# An antibody Fv against regulator of ribonuclease activity B

The starting design is an antibody Fv that lies across a helix, neighbouring strands and the C-terminal loop of its target, regulator of ribonuclease activity B from Pseudoalteromonas atlantica.

Target sequence: MSTEEQAEWFEFNQETVEALIEDGSDSTKPHTIEYHFAGDDFDVLEKAAVDAFKAGFEVGDAEELMLDDGGTIFCFDAVVERLLDVDLINADTVKLLAIAQKQNVQFDGWGTYFIES

Starting design: VH: QVQLVQSGAEVKKPGSSVKVSCKASGGSASRLTLNWVRQAPGQGLEWMGGIKLLLGLSNYAQKFQGRVTITADKSTSTAYMELSSLRSEDTAVYYCARDKISRNLSILGLDVWGQGTTVTVSS VL: QSVLTQPPSASGTPGQRVTISCSGSSSDVESAGINWYQQLPGTAPKLLIYDNSRRPSGVPDRFSGSKSGTSASLAISGLQSEDEADYYCAAWLESSRELVFGGGIKLTVL

The two are predicted to dock like this:
Amino acid sequence: MSTEEQAEWFEFNQETVEALIEDGSDSTKPHTIEYHFAGDDFDVLEKAAVDAFKAGFEVGDAEELMLDDGGTIFCFDAVVERLLDVDLINADTVKLLAIAQKQNVQFDGWGTYFIES
Amino acid sequence: QVQLVQSGAEVKKPGSSVKVSCKASGGSASRLTLNWVRQAPGQGLEWMGGIKLLLGLSNYAQKFQGRVTITADKSTSTAYMELSSLRSEDTAVYYCARDKISRNLSILGLDVWGQGTTVTVSS
Amino acid sequence: QSVLTQPPSASGTPGQRVTISCSGSSSDVESAGINWYQQLPGTAPKLLIYDNSRRPSGVPDRFSGSKSGTSASLAISGLQSEDEADYYCAAWLESSRELVFGGGIKLTVL
Repeated sequence: MSTEEQAEWFEFNQETVEALIEDGSDSTKPHTIEYHFAGDDFDVLEKAAVDAFKAGFEVGDAEELMLDDGGTIFCFDAVVERLLDVDLINADTVKLLAIAQKQNVQFDGWGTYFIES
Repeated sequence: QVQLVQSGAEVKKPGSSVKVSCKASGGSASRLTLNWVRQAPGQGLEWMGGIKLLLGLSNYAQKFQGRVTITADKSTSTAYMELSSLRSEDTAVYYCARDKISRNLSILGLDVWGQGTTVTVSS
Repeated sequence: QSVLTQPPSASGTPGQRVTISCSGSSSDVESAGINWYQQLPGTAPKLLIYDNSRRPSGVPDRFSGSKSGTSASLAISGLQSEDEADYYCAAWLESSRELVFGGGIKLTVL
């Protein structure tokens, strides 16, 4: 696992959590965090989904999406409820990067919906 | 924090193509989702498509499917929009904009905008 | 037929409250988060409101958004001359995976 890659995701996580809190999302309430995975081999991606499920995440069905070169890729989300807390999201990120490296798939960040106070 | 700088104005002939660049800097620039929005003179805003820079995951508005290509160079945190078969109706200002945080290419809100690139299509 | 419809213009005087409307034509709009963008003459749009009612950091609290069914509103209290601009509503439509904008409304401050 690249120390530089992990540090870049931690920077992204900090910036994103701070922006949502500054916009007024209630960090004391659970947010549905959706972590994105991508891979070019469906069967390999399915193994990553099984690993994410065993690590405590809910997993969605794979979707086929378009790449910028006109090719396609498979994607799924690993989903969890978390307080909007950078330490919790960083801890998840460490686990999910390890799964991505193990299965030779790509971790591609996360998204969430805003939670009002 | 995040800034988006676009390439300069272009004058093009009908039937040609134009490629506009949008370079992101600051923060986690290589992990952004960038979108292209255009505005013809005196007209409203029109979404063309978007791309997640890291993997090059792209999505296109149906109106532009087949004429627009959005690509990324993650090493320079730069997105490109290429519009082909240009007509006079394609004369517009072309903006790139960052989505705050998105779910499977959905758009939460375009909170950082480039300065715009004027493309003029004339014979 | 536009998915999001806005009146072409509105006006107010300094200090007043004005409300700008946005009407959706389909049920997809009912489940969507509505954005609002301000565009001053000669400049790029600026995000004022996202997810129906949320203000990004740096947007004054005199701007507020609301939504009921497929109808959304942007309210501007304490109207100021610098609020003279074009205002666009927008929605991400999950079923078509597209961002749609309303036609825009020109707000004049008299």

Residues are numbered sequentially along each chain, without an antibody numbering scheme. Heavy CDR-H1 rests on target W9 and F12, with heavy R31 paired to target E8. Heavy CDR-H2 reaches the strand carrying target Q106 and D108, while CDR-H3 spans from target L20 and D23 to Y113. Light Y50 and CDR-L2 cover target D23, F114 and E116.

All structures here are predictions, and every effect comes from comparing modelled interfaces rather than from measurement. Each design is made from the best one so far, called the baseline, and judged against it.

## The centre of CDR-H3

Heavy I101S is expected to reduce affinity. The isoleucine lies against target L20, whereas serine finds no lasting partner. Small gains elsewhere, including a hydrogen bond from heavy S58 to target D68, apparently cannot replace the nonpolar contact. The starting design remains the baseline.

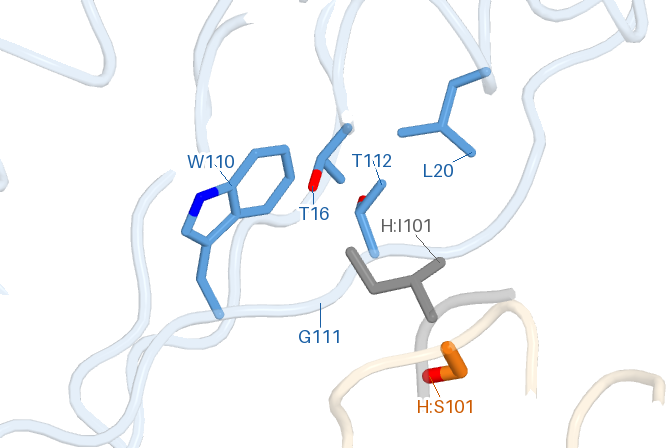
Heavy I101S near target T16, L20 and W110 to T112, with the old side chain in gray, the new one in orange and target residues in blue. The close-ups each come from a single predicted structure, whose polar contacts are dashed; the text goes by what most predictions agree on, which may be fewer bonds.

With heavy S102G and R103L together, computed binding goes up. Heavy S102 only grazes target W110 and G111, but the glycine forms a backbone-to-backbone hydrogen bond with target T112. Heavy R103 gives up a salt bridge to target E34 and a hydrogen bond to target Y113, and the leucine makes little contact. The pose shifts, bringing heavy I101 against target F12 and E15. Glycine's flexibility may let the loop settle more favorably, although neither mutation is tested alone. Both enter the baseline.

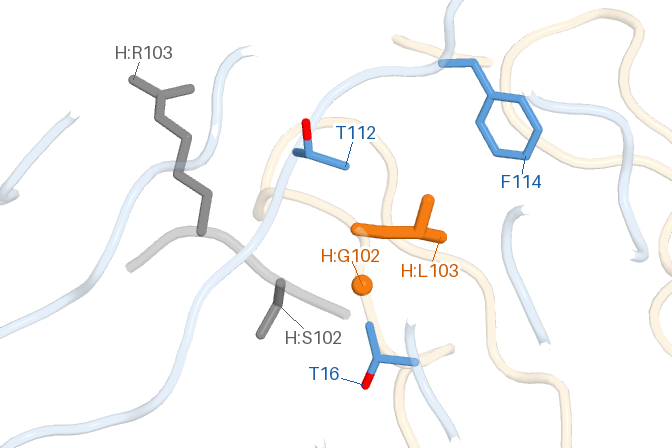
Heavy S102G and R103L near target T16, T112 and F114, with the old binder laid onto the new pose.

## CDR-H1, CDR-L2 and the target's C-terminal loop

Pairing heavy R31L with light R54I probably lowers computed binding. Both new side chains keep their aromatic neighbours, target W9 and F12 for the leucine and target F114 for the isoleucine. However, the salt bridges to target E8 and E116 disappear, and heavy N104 loses its hydrogen bond to target E34. Lost charge pairing on an acidic surface is a plausible cost, and the baseline is kept.

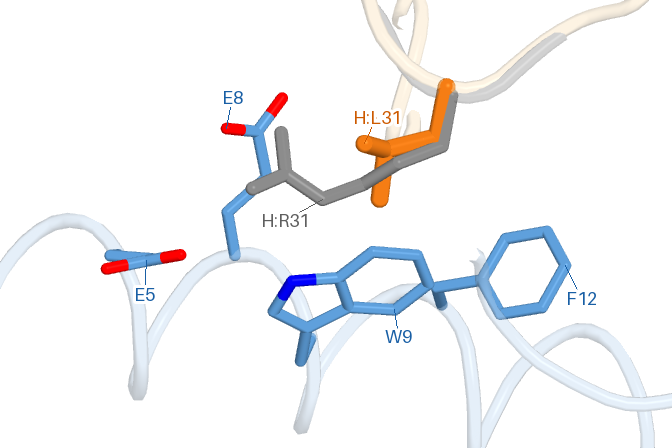
Heavy R31L beside target E5, E8, W9 and F12.

Heavy R31L combined with heavy N104F is expected to hurt. The salt bridge to target E8 is again lost. Phenylalanine reaches target H36 and bonds through its backbone to target T112, but it cannot make the asparagine's side-chain hydrogen bonds to target E34 and Y113. Heavy G102 also loses its backbone bond to target T112, suggesting that the ring disturbs the loop's seating. Either mutation could be responsible, and neither is retained.

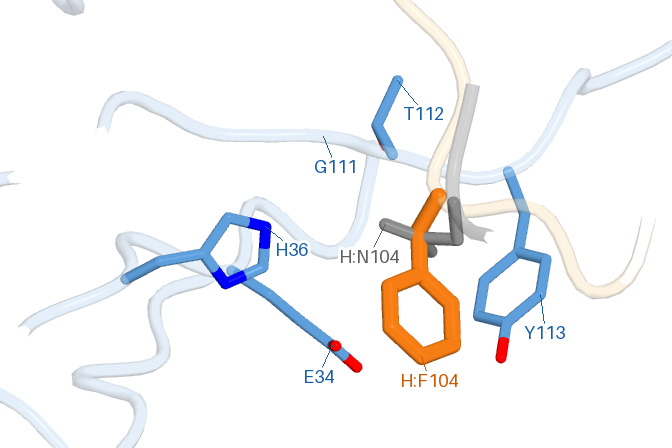
Heavy N104F among target E34, H36 and G111 to Y113.

Heavy N104P with light R54I is expected to enhance affinity. Proline gives up the asparagine's hydrogen bonds and simply rests against target Y113, while neighbouring heavy L105 gains contact with target H36. Light I54 stays on target F114 without the salt bridge to target E116. Since so much contact is lost, the contacts alone do not explain the gain; proline may hold the loop in a suitable shape by restricting its backbone. The pair is carried forward.

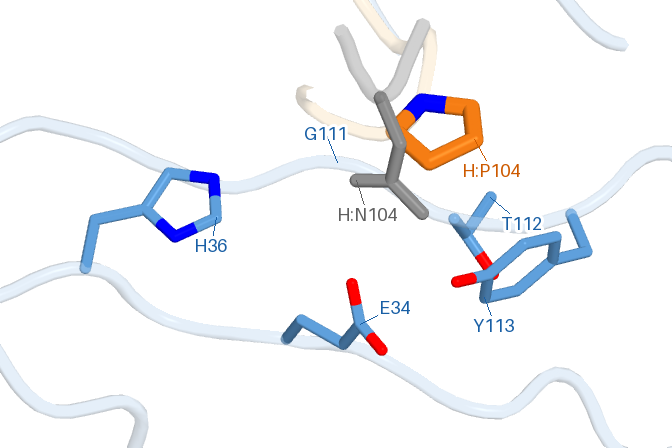
Heavy N104P with target E34, H36 and G111 to Y113.

## CDR-H2 and the strand around target D108

Computed binding goes down with heavy L55Y and L103S. Tyrosine keeps the leucine's contacts with target Q106 and D108 and adds a hydrogen bond to the backbone of target F107. At heavy 103, serine only brushes target G111 and T112, as leucine does. The contacts give no clear reason for the decline, and they show that an added hydrogen bond need not mean a better design. The baseline stands.

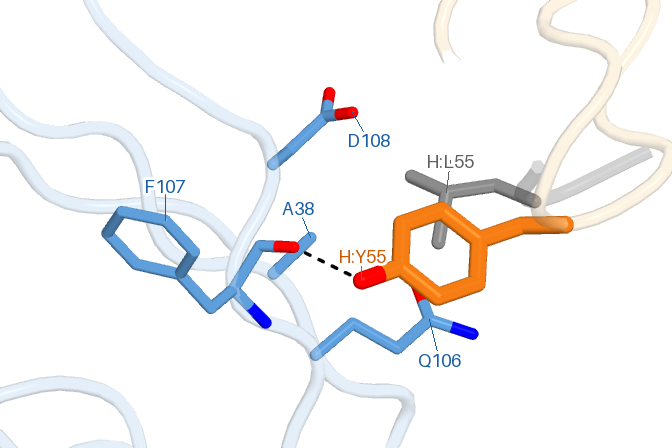
Heavy L55Y beside target A38, Q106, F107 and D108.

Heavy K52T with light I54V leaves predicted affinity about the same. The short, neutral threonine loses the lysine's salt bridge to target D108, while valine preserves the contact with target F114. Heavy S106 and I107 pick up contacts with target Y113. These may compensate, or the salt bridge may contribute little. Neither mutation is adopted.

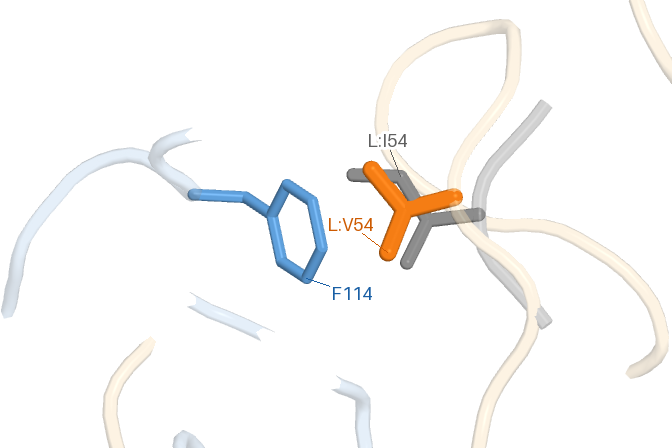
Light I54V against target F114.

## CDR-H3 between helix and loop

Heavy I101P is expected to help slightly. Proline keeps the isoleucine's contacts with target F12 and T16, though not with E15, and heavy Q65 gains a hydrogen bond to target D68. Unlike serine at this position, proline still offers the helix a nonpolar surface, and it may also stiffen the loop. This design becomes the baseline.

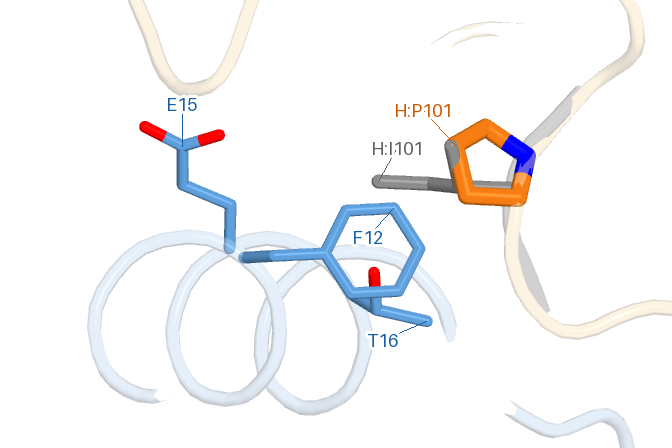
Heavy I101P facing target F12, E15 and T16.

Together, heavy K100R and P104I are expected to reduce affinity. Arginine preserves the salt bridge to target D23. Isoleucine touches more of the target than proline does, adding E34, G111 and a backbone hydrogen bond with T112. Meanwhile heavy P101 leaves target T16, and heavy L105 leaves target H36. A local gain may thus come at the expense of the whole loop's fit, though the two mutations cannot be separated. Both are set aside.

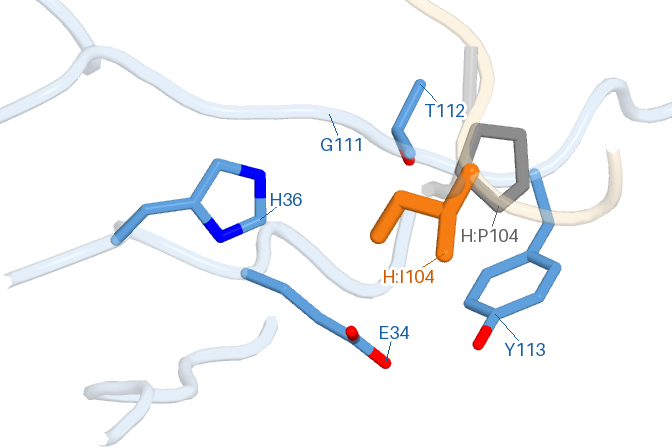
Heavy P104I among target E34, H36 and G111 to Y113.

## The flanks formed by CDR-H2 and CDR-L2

Heavy L57V makes no appreciable difference to computed binding. Leucine sits against target L67 and I73, which the shorter valine scarcely reaches. Other contacts appear, including a hydrogen bond from light R97 to the backbone of target M66. Close packing at heavy 57 seems dispensable, but with no gain the baseline keeps leucine.

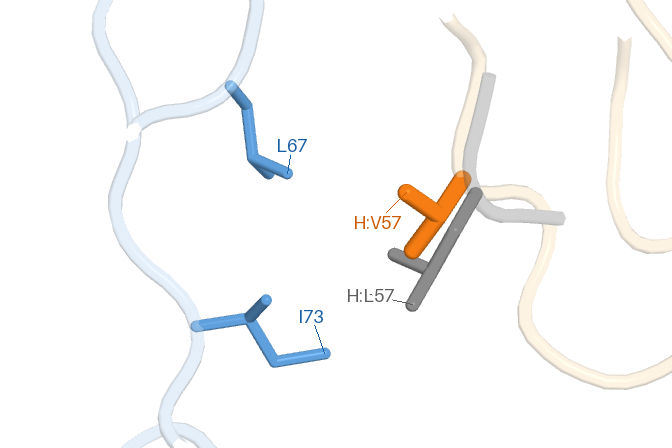
Heavy L57V beside target L67 and I73.

With light I54E and S57H, predicted affinity is essentially unchanged. Glutamate still lies on target F114, despite bringing a like charge near target E116. Histidine keeps the serine's contact with target E22 and its hydrogen bond to target D23. That bond uses the binder's backbone, which may explain why a different side chain is tolerated. The baseline stays as it is.

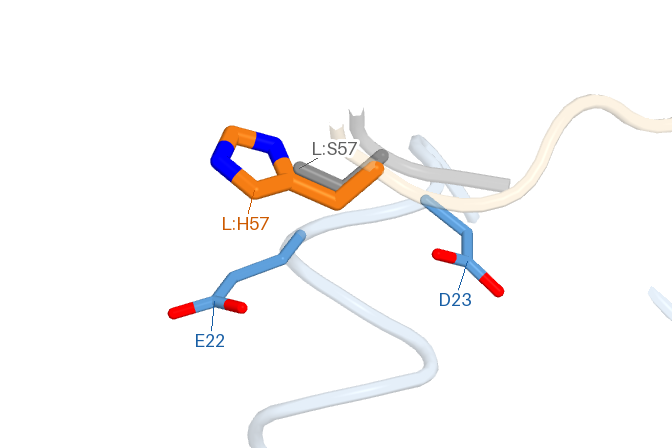
Light S57H next to target E22 and D23.

## Around target H36 and D23

Computed binding goes down slightly with heavy L103H and L105Q. Histidine at heavy 103 is as loosely engaged as the leucine it replaces. Glutamine at heavy 105 loses the contact with target H36 and finds no stable substitute, while heavy P101 and P104 slip from target T16 and T112 respectively. Lost nonpolar packing is a reasonable explanation, though the pairing leaves it unproven. Both leucines stay.

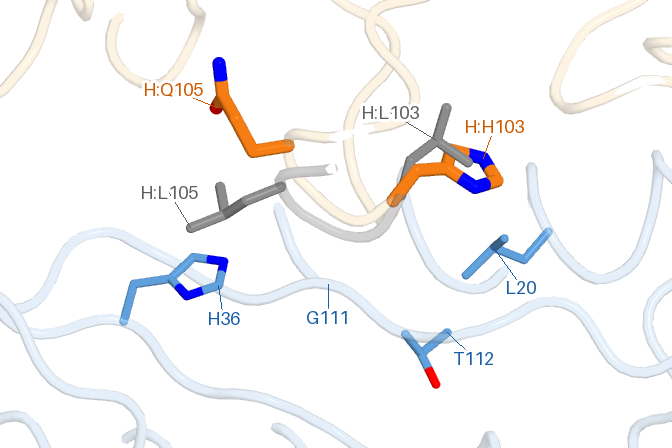
Heavy L103H and L105Q near target L20, H36, G111 and T112.

Light R55N is expected neither to help nor to hurt. Both arginine and asparagine make only glancing contact with target D23, so the positive charge appears to do little here. The mutation is not carried forward.

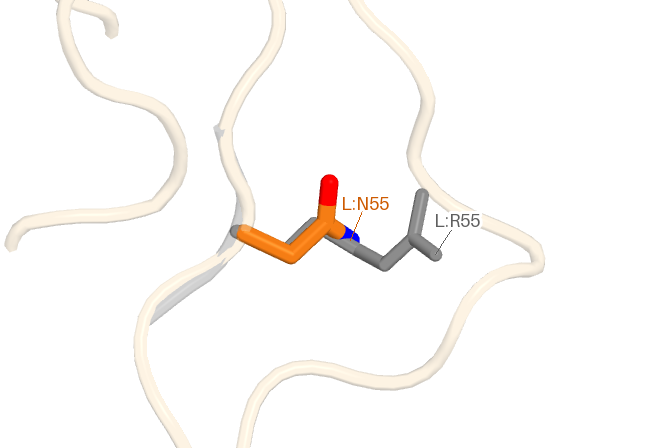
Light R55N, with no target residue close enough to be drawn.

Heavy K100H is expected to hurt. The lysine's salt bridge to target D23 becomes a hydrogen bond, and heavy L105 loses contact with target H36. Histidine is shorter and mostly uncharged at neutral pH, so it is likely a poorer partner for the aspartate. Lysine is retained.

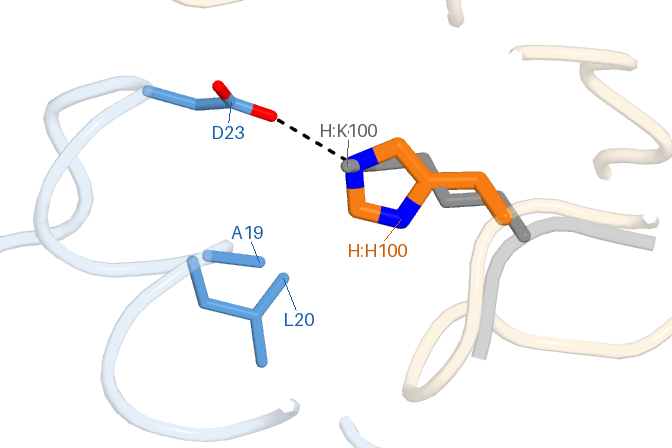
Heavy K100H facing target A19, L20 and D23.

## The interface as a whole

The best design overall carries heavy I101P, S102G, R103L and N104P together with light R54I. Its predicted binding is far better than that of the starting design.

Final design: VH: QVQLVQSGAEVKKPGSSVKVSCKASGGSASRLTLNWVRQAPGQGLEWMGGIKLLLGLSNYAQKFQGRVTITADKSTSTAYMELSSLRSEDTAVYYCARDKPGLPLSILGLDVWGQGTTVTVSS VL: QSVLTQPPSASGTPGQRVTISCSGSSSDVESAGINWYQQLPGTAPKLLIYDNSIRPSGVPDRFSGSKSGTSASLAISGLQSEDEADYYCAAWLESSRELVFGGGIKLTVL

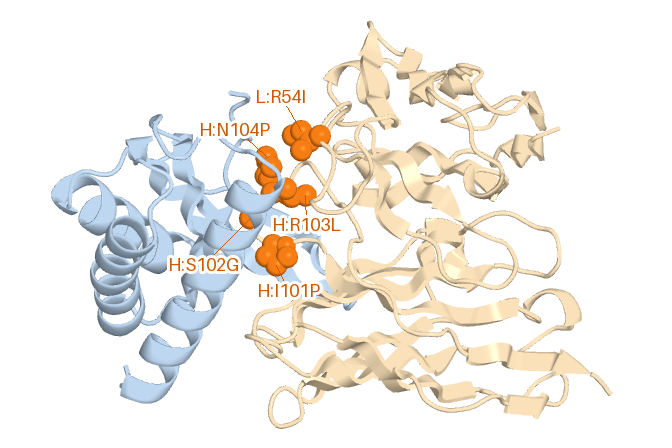
The whole final complex, with the target in pale blue, the binder in pale orange and side chains that differ from the start as orange spheres.

The predictions favor a CDR-H3 that fits closely between the target's helix and its C-terminal loop. Single mutations support a positive charge at heavy 100 for target D23 and a nonpolar residue at heavy 101, with proline slightly preferred against target F12 and T16. Paired mutations suggest glycine at heavy 102 for a backbone bond to target T112, proline at heavy 104 against target Y113, and leucine at heavy 105 on target H36. Leucine at heavy 103 belongs to the favored loop but makes little contact.

Outside this loop, arginine at heavy 31 is probably worth keeping, since it both pairs with target E8 and lies on target W9 and F12. Heavy 52 and 57 and light 54, 55 and 57 tolerate the replacements tried, with every variant at light 54 still touching target F114.

The predictions disfavor histidine at heavy 100 and serine at heavy 101. With less certainty, they also argue against phenylalanine or isoleucine at heavy 104, glutamine at heavy 105, and tyrosine at heavy 55 combined with serine at heavy 103. On this target, the fit of the whole loop appears to matter more than extra contacts made by any one side chain.